# Reshaping a minibinder for a dodecin domain-containing protein

Our target is a dodecin domain-containing protein from Actinomycetota: MHPTRLGHVEERRPSRVLRPGTMPGEEVVMSDYIERGAIKVIEVIGVSTESFEDAVHQAVAKAAESVRGITGIEVTNLSGQVRDGRISQYRAAVKLAFTVR

Our starting design is a 79-residue minibinder: EEFDITLKVMRFDEAVLRALNRALRRLQRRPRPLSRREFLQALIAAAAAAMARSGPARAKDGDVEVKIEDGKATVEVSQ

In silico complex, binder last:
């Protein structure tokens, strides 16, 4: 028995790594470097009744259920509805970058 | 009273989101609901404080803008 086969988990990568191809002055939130292939960018609106932070997490978590290799995110807009002095719905517009194969 | 809010921010990080969350939680714990004006003013203050944490070179008096349109209030936080 080899522990490396049972305890090895390398298929998931968090984003936040600056890569050599990044131009100065550009803000890039990327975790993985690829030499070849394609990156798709989508915009997802996350929704929450708790907070804007949770709305962002919902957008990322739901996207991660159907795509792998999320390499970066960018929050582009926060919005919501207020009712009686309380935010009844938080929304976060998030651009998600991920690898396609 | 019902209205929409929008915060337009060019750059976010988790610290900004956490600061906004803390401020909004305090606002929403009040026993009496805030009026629209009070809520927007508190939201502007929270957004400005959160952006001040992102960089001293970005803090200017005009960094936060508010736009109100027929039942909507937009708060823009610029760099």
């Amino acid at each position: 028995m080899h522990p490396t086969r049972l305890g090895h988990v390398e298929e998931r990568r968090p984003s936040r790594v600056l890569r050599p191809g990044t131009m100065p002055g550009e803000e890039v939130v990327m975790s993985d470097y690829i030499e070849r292939g394609a990156i798709k960018v989508i915009e997802v609106i996350g929704v929450s009744t708790e907070s804007f932070e949770d709305a962002v997490h919902q957008a990322v978590a739901k996207a991660a259920e159907s795509v792998r290799g999320i390499t970066g995110i960018e929050v582009t807009n926060l919005s919501g509805q207020v009712r009686d002095g309380r935010i009844s719905q938080y929304r976060a517009a998030v651009k998600l970058a991920f690898t396609v194969r | 009273e019902e209205f929409d809010i929008t915060l337009k921010v060019m750059r976010f990080d988790e610290a900004v989101l956490r600061a906004l969350n803390r401020a909004l939680r305090r606002l929403q714990r009040r026993p009496r609901p805030l009026s629209r004006r009070e809520f927007l003013q508190a939201l502007i203050a929270a957004a400005a404080a959160a952006m001040a944490r992102s960089g001293p070179a970005r803090a200017k008096d005009g960094d936060v803008e508010v736009k109100i349109e027929d039942g909507k209030a937009t708060v823009e936080v610029s760099q």

The site we'll watch includes a target strand running from E74 to R83, the turn at D84 and G85, and a returning strand carrying R86, I87 and Y90. Beside them, target S51 leads into a helix bearing F52, E53 and V56.

Every structure and binding effect you'll meet here is a computed prediction, not a measurement. Each candidate adds mutations to the best design so far, which I'll call the parent sequence.

## E2->N

We begin at E2, in the binder's first strand. The starting design has no reliable pose, so we can't say what this glutamate touches. Predicted engagement of the target intensifies with E2->N, and we keep the mutation. The asparagine rests against target R83. Perhaps shedding a negative charge near target D84 helps the strand settle.

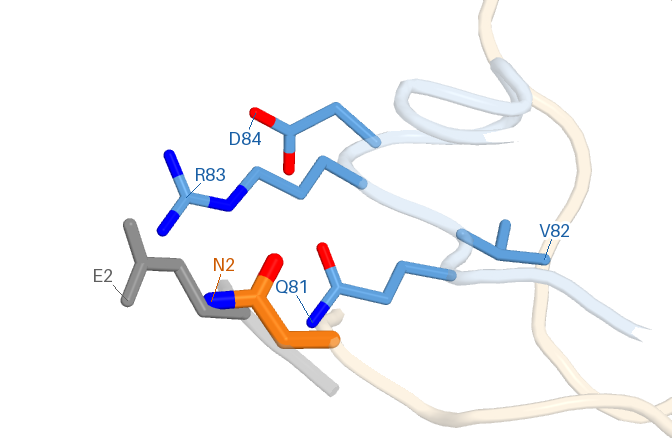
Binder mutation E2->N near target R83 and D84, with the old side chain gray, the new one orange and target residues blue. Only one of the repeated predictions is pictured each time, with dashes for its possible hydrogen bonds; the discussion ignores those that don't recur across predictions.

## F39->Y

F39, in the binder's second helix, lies against target V82, G85 and I87. Here's what F39->Y does in the model: it lowers affinity sharply. The candidate has no dependable pose, and we drop it. Tyrosine adds only a hydroxyl, which probably sits poorly on this greasy patch.

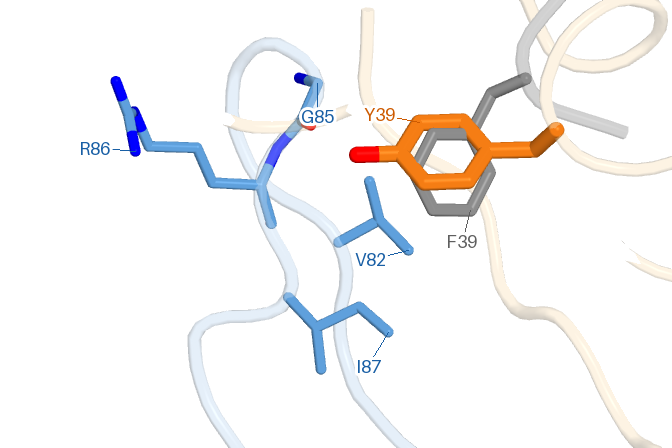
An overlay of binder mutation F39->Y near target V82, G85 and I87.

## D13->Y

Binder D13 sits in a loop, with no lasting target contact. Going by the prediction, I'd call D13->Y a heavy loser for binding. No clear pose emerges, and the parent sequence stays. The contacts don't explain this one.

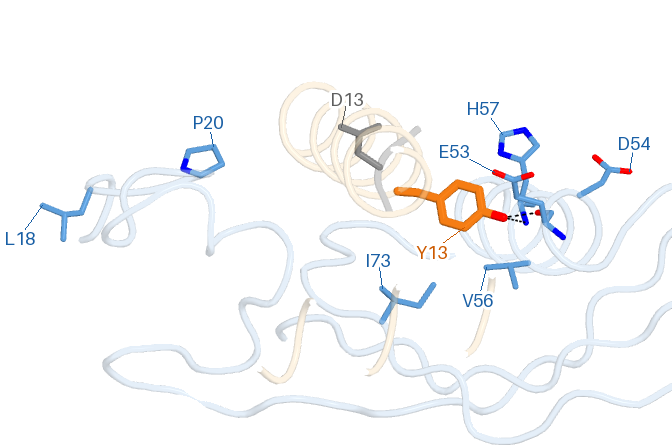
Binder mutation D13->Y, with target residues including E53, V56 and H57.

## E1->W, L24->I and L34->I

At the binder's tip, E1 hydrogen-bonds through its backbone to target D84. Its first helix sets L24 against target F52 and I87, while its loop residue L34 grazes target G85. The modelled interaction of this candidate loses strength against the parent sequence, so we set it aside. Its placement is uncertain, and we can't single out any one mutation.

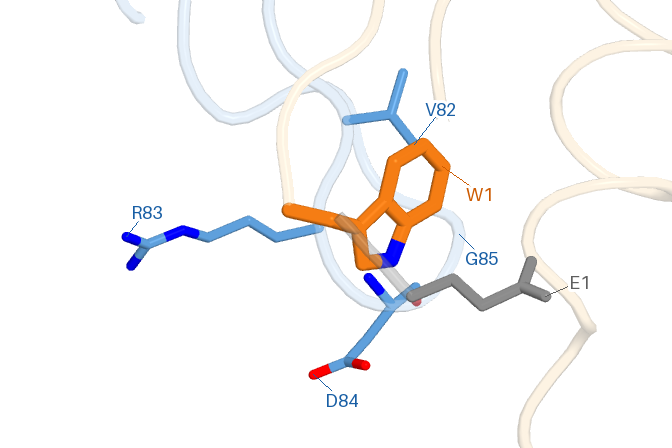
An overlay of binder mutation E1->W near target R83 and D84.

## N21->D

N21, in the binder's first helix, hydrogen-bonds to the backbone of target F52. Carrying N21->D, the binder forms a stronger predicted interaction, and this becomes the parent sequence.

The pose shifts. The aspartate nestles against target S51 and F52 and hydrogen-bonds to the backbone of both F52 and E53, while binder R18 gains contact with target E53. The first turn of a helix exposes backbone NH groups that suit a carboxylate. That benefit seems to outweigh the like charge on E53.

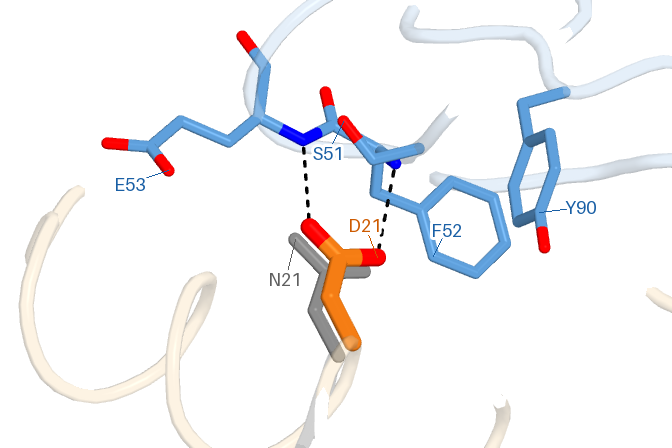
Binder mutation N21->D beside target S51, F52 and E53.

## L24->I

Now take binder L24 alone, lying against target F52 and I87. The change is L24->I; the computed hold on the target is neither tighter nor looser. Isoleucine keeps both partners, although binder Q28 loses its packing with target I87 and its hydrogen bond to target Y90. Either hydrophobic shape appears to serve, and we stay with leucine.

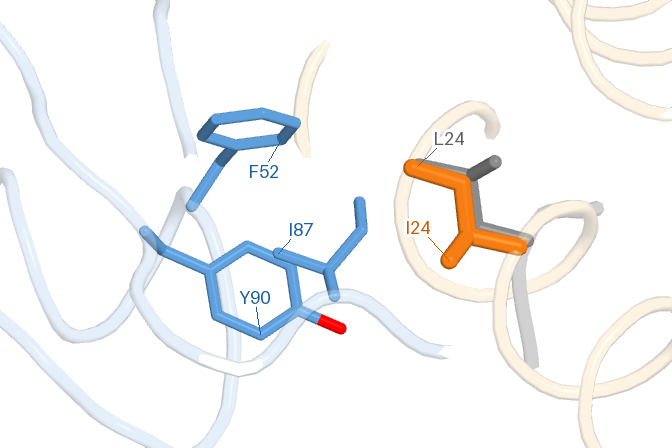
An overlay of binder mutation L24->I beside target F52 and I87.

## L24->I, Q28->D and P33->F

Binder L24 still meets target F52 and I87. One helical turn along, Q28 contacts target R86 and I87 and hydrogen-bonds to target Y90 and the I87 backbone. In the following binder loop, P33 touches target D84.

Predicted engagement wanes dramatically with these mutations, and we discard them. No trustworthy pose remains. Since L24->I was neutral alone, suspicion falls on the other two or on the combination. Aspartate, for instance, lacks glutamine's reach and its hydrogen-bond donor.

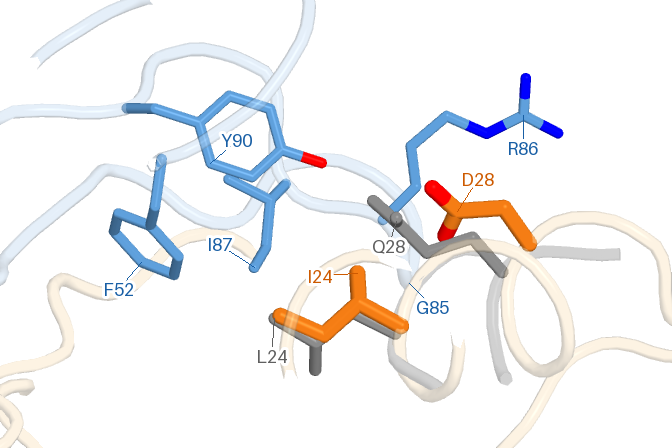
Binder mutations Q28->D and L24->I, with target F52, R86, I87 and Y90.

## E1->D, K8->R and D21->E

Binder E1 shares a backbone hydrogen bond with target D84, and binder K8 brushes target T76 and N77. Binder D21 caps the target helix at F52 and E53. Here's what this trio does: it greatly lowers predicted affinity. The model can't place the candidate, and we move on without it. Every charge is preserved, so geometry may be responsible. A longer acid could overshoot the helix cap, but that mutation isn't tested alone.

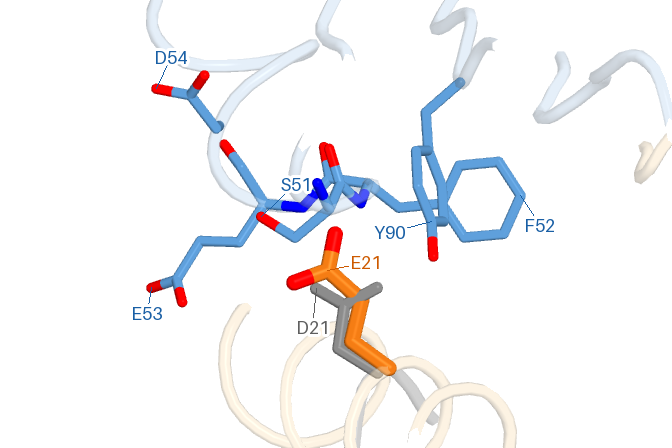
An overlay of binder mutation D21->E near target S51, F52 and E53.

## L17->I

L17, in the binder's first helix, touches target E53, V56 and L78. I'd call L17->I neutral for predicted binding, so leucine remains. Isoleucine keeps target E53 but trades the other partners for F52 and V75, apparently an even exchange of hydrophobic contact.

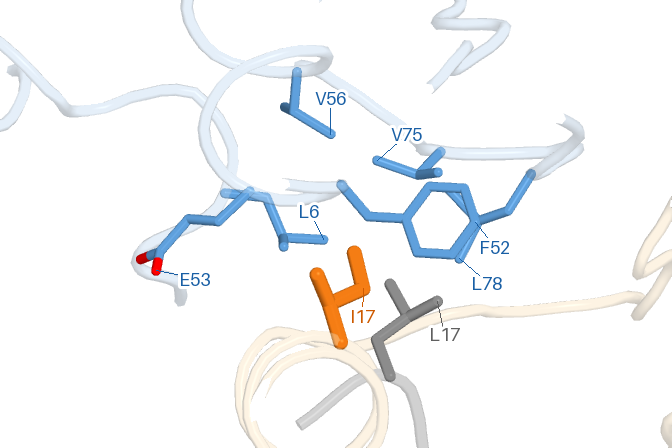
An overlay of binder mutation L17->I among target F52, E53, V56, V75 and L78.

## V9->A

V9, in the binder's first strand, only skims target V75, T76 and L78. The computed interaction of the V9->A candidate gains a great deal of strength, and we have a new parent sequence.

The alanine forms a backbone hydrogen bond with target T76. Binder F12 gains another with target V75 and leans on T76, though binder L20 loses its packing with target F52. The smaller side chain probably lets the two backbones approach closely enough to pair.

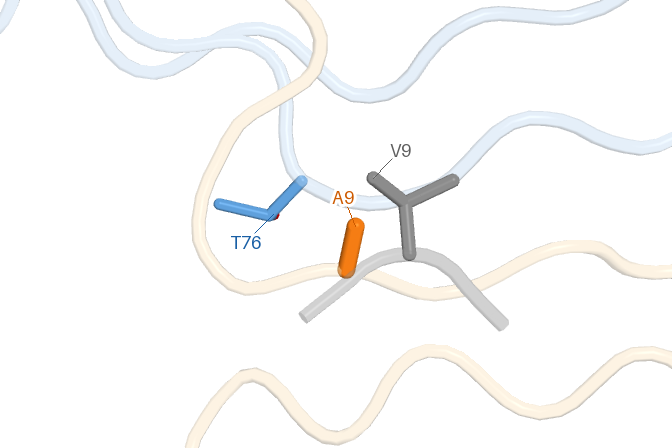
An overlay of binder mutation V9->A beside target T76.

## F12->Y

The binder's loop residue F12 lies across target V75, T76, N77 and L78, with that backbone bond to V75. Carrying F12->Y, the binder is predicted to interact more weakly, so phenylalanine stays.

Tyrosine covers the same residues, but the pose moves and the backbone bonds from binder positions 9 and 12 disappear. New packing by binder L7 on target F52 and L78, and by binder L20 on F52, evidently doesn't compensate. Making room for the hydroxyl may pry the backbones apart.

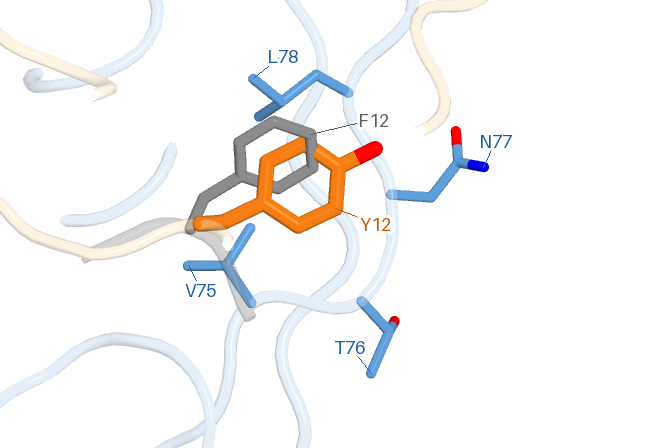
Binder mutation F12->Y beside target V75, T76, N77 and L78.

## F39->Y

We return to binder F39, still against target V82, G85 and I87 in the current parent sequence. The change is F39->Y; the modelled hold is looser, and we reject it. This time we have a pose to inspect, and tyrosine retains only target V82. Binder F3 and D4 gain a hydrogen bond and a salt bridge, respectively, to target R83, but those seemingly can't offset the lost packing.

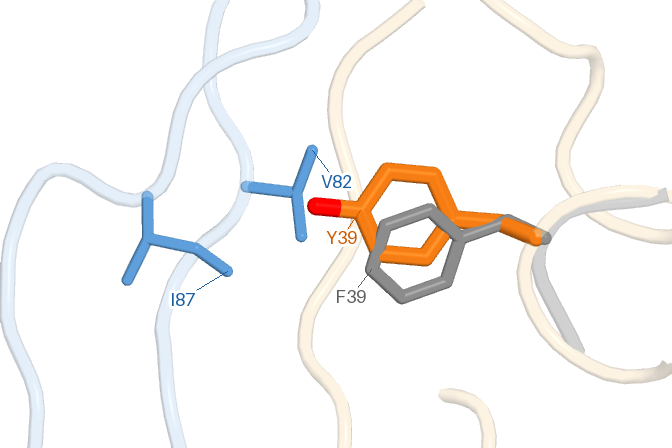
An overlay of binder mutation F39->Y beside target V82 and I87.

## E1->R, N2->H and R11->I

Binder E1 pairs its backbone with target D84, and binder N2 rests on target R83. The binder's loop residue R11 lightly touches target E74 and V75. Predicted engagement wanes with these mutations, and none goes forward.

The new arginine loses the backbone bond, and the isoleucine finds no steady partner. The histidine keeps target R83 and hydrogen-bonds to target Q81, while binder T6 and L20 gain packing on target S79 and F52, respectively. Fraying at the binder's tip could contribute, but the effects are entangled.

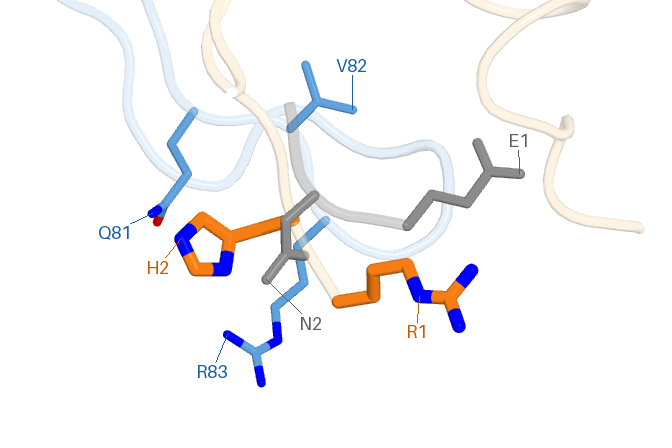
Binder mutations N2->H and E1->R near target Q81, V82 and R83.

## D13->P, L17->I and L34->P

Binder D13 still has no steady partner, binder L17 now rests on target L78, and binder L34 grazes target G85. Here's what these mutations do together: they raise predicted affinity. All three enter the parent sequence.

In the binder, P13 stays clear of the target, I17 meets target F52, E53 and V75, and P34 settles onto target G85. Binder N2 gains a hydrogen bond to the target D84 backbone, and binder F3 and D4 engage target R83. Meanwhile, binder E1 loses its backbone bond, I5 its contact with target V82, and R18 its salt bridge to target E53. The prolines may stiffen their loops, though no mutation can claim the credit alone.

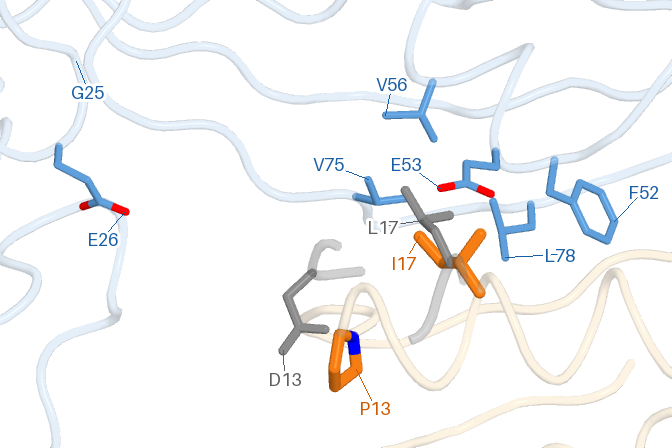
Binder mutations L17->I and D13->P, with target residues including F52, E53 and V75.

## I5->T

I5, midway along the binder's first strand, covers target G80 and shares a backbone hydrogen bond with it. On the computed evidence, I'd call I5->T a major loser for binding, and we leave it behind.

Threonine keeps the bond but loses the packing. Binder F3 and D4 also let go of target R83, and binder L7 stops packing on target L78. Glycine has no side chain, so a bulky hydrophobic partner likely fills the space above it and steadies the strand.

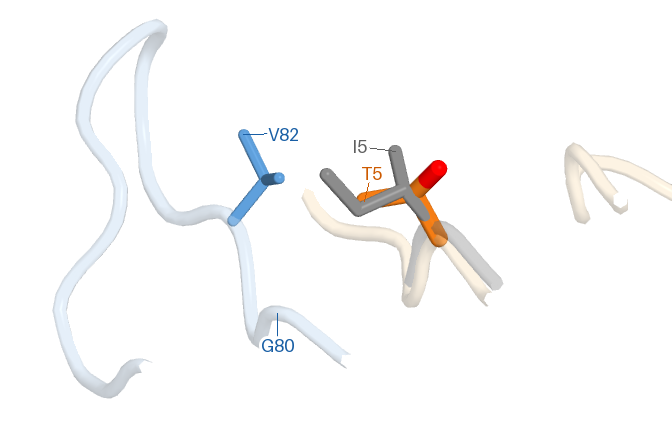
An overlay of binder mutation I5->T near target G80 and V82.

## L20->E

L20, in the binder's first helix, makes only glancing contact with target F52 and L78. The predicted interaction of the L20->E candidate loses considerable strength, so we keep leucine. No convincing pose survives. Burying a charge among hydrophobic groups is costly, and it might also disturb the binder's own core.

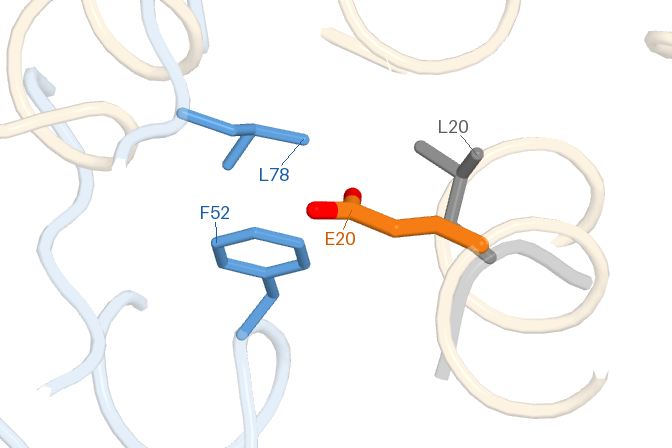
An overlay of binder mutation L20->E near target F52 and L78.

## F12->S

Binder F12 still spans target V75 through L78, with its backbone bonded to V75. Carrying F12->S, the binder forms a much weaker modelled interaction, and the parent sequence stands. Serine keeps no stable target contact. Together with the tyrosine result, this suggests the position needs a large ring without a polar tip.

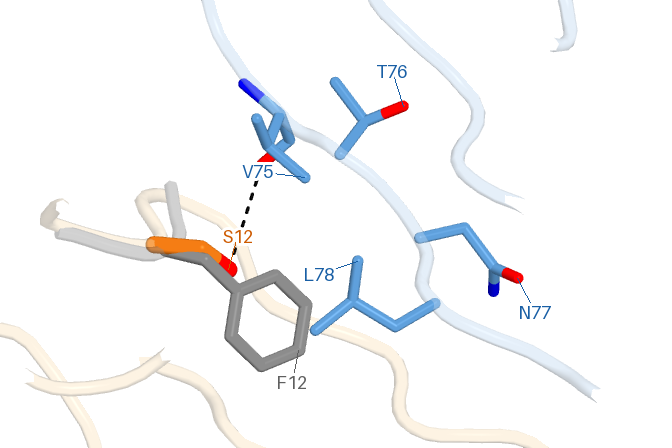
Binder mutation F12->S near target V75, T76, N77 and L78.

## A15->L

A15, early in the binder's first helix, has no consistent target contact. The change is A15->L; the predicted hold is about the same, and alanine stays. Leucine finds no partner either, presumably because this position lies outside the interface.

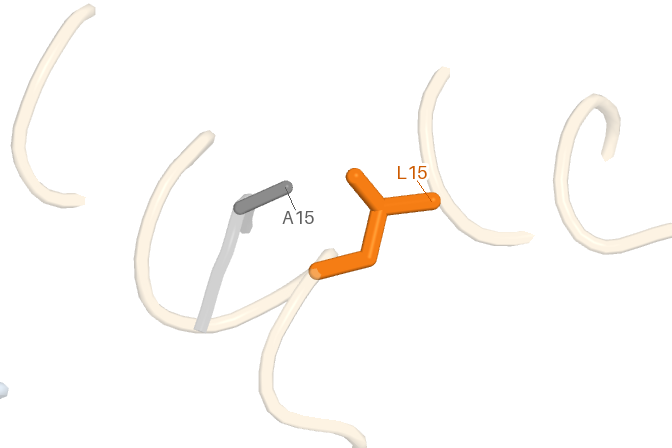
Binder mutation A15->L, with no target residue close enough to draw.

## D4->E

D4, in the binder's first strand, lies against target Q81 and forms a salt bridge with target R83. Computed engagement persists essentially unchanged with D4->E, so we retain aspartate. Glutamate bridges to target R91 instead. Binder F3 loses its bond to target R83, binder R18 swaps packing for a salt bridge with target E53, and binder E1 nears the like charge of target D84. These exchanges appear to cancel.

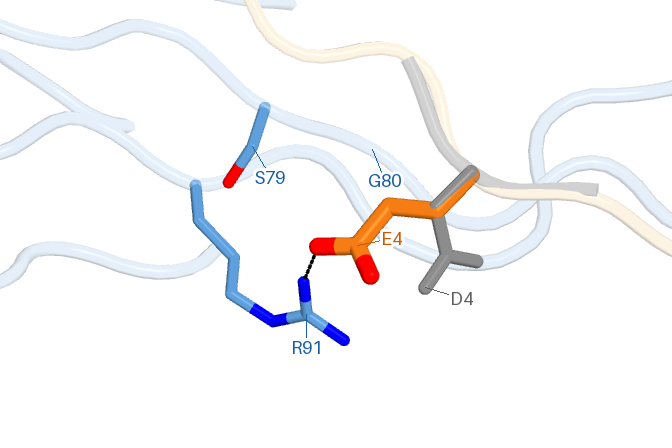
An overlay of binder mutation D4->E near target S79, G80 and R91.

## What this target wants

The best design carries E2->N, V9->A, D13->P, L17->I, N21->D and L34->P. It has a confidently modelled interface and is predicted to bind far better than the start.

Here is its sequence: ENFDITLKAMRFPEAVIRALDRALRRLQRRPRPPSRREFLQALIAAAAAAMARSGPARAKDGDVEVKIEDGKATVEVSQ

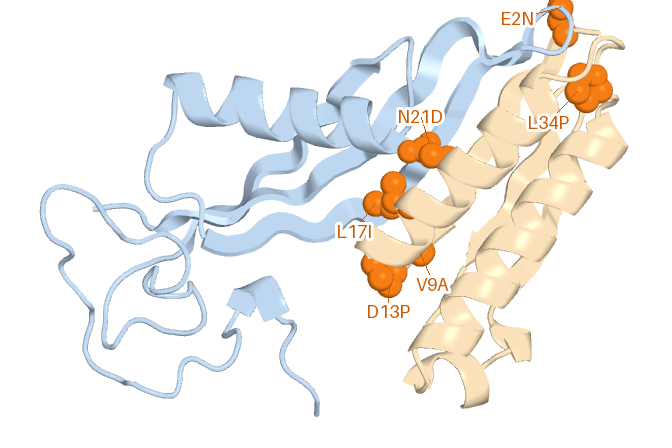
The final complex, with the target pale blue, the binder pale orange and side chains that differ from the start as orange spheres.

First, the predictions favor backbone pairing along the target's strand, with binder F3, I5, L7, A9 and F12 bonded to target V82, G80, L78, T76 and V75, respectively. That pairing does best with hydrophobic bulk at binder position 5, a small side chain at 9 and phenylalanine at 12.

Second, they favor nonpolar cover for target F52, V82 and I87. Leucine or isoleucine serves at binder positions 17 and 24, while position 39 prefers phenylalanine.

Third, they favor well-placed polar groups on the binder: aspartate at 21 to cap the target helix, asparagine at 2 near target R83 and D84, and either acid at 4 to meet a target arginine. Binder Q28 also hydrogen-bonds to target I87 and Y90, and the prolines at 13 and 34 come with the best design, though none of these is tested alone.

Finally, the predictions argue against a hydroxyl on either ring at binder positions 12 and 39, small polar residues at 5 or 12, an acid at 20, and tyrosine at 13, even though that position makes no steady contact with the target.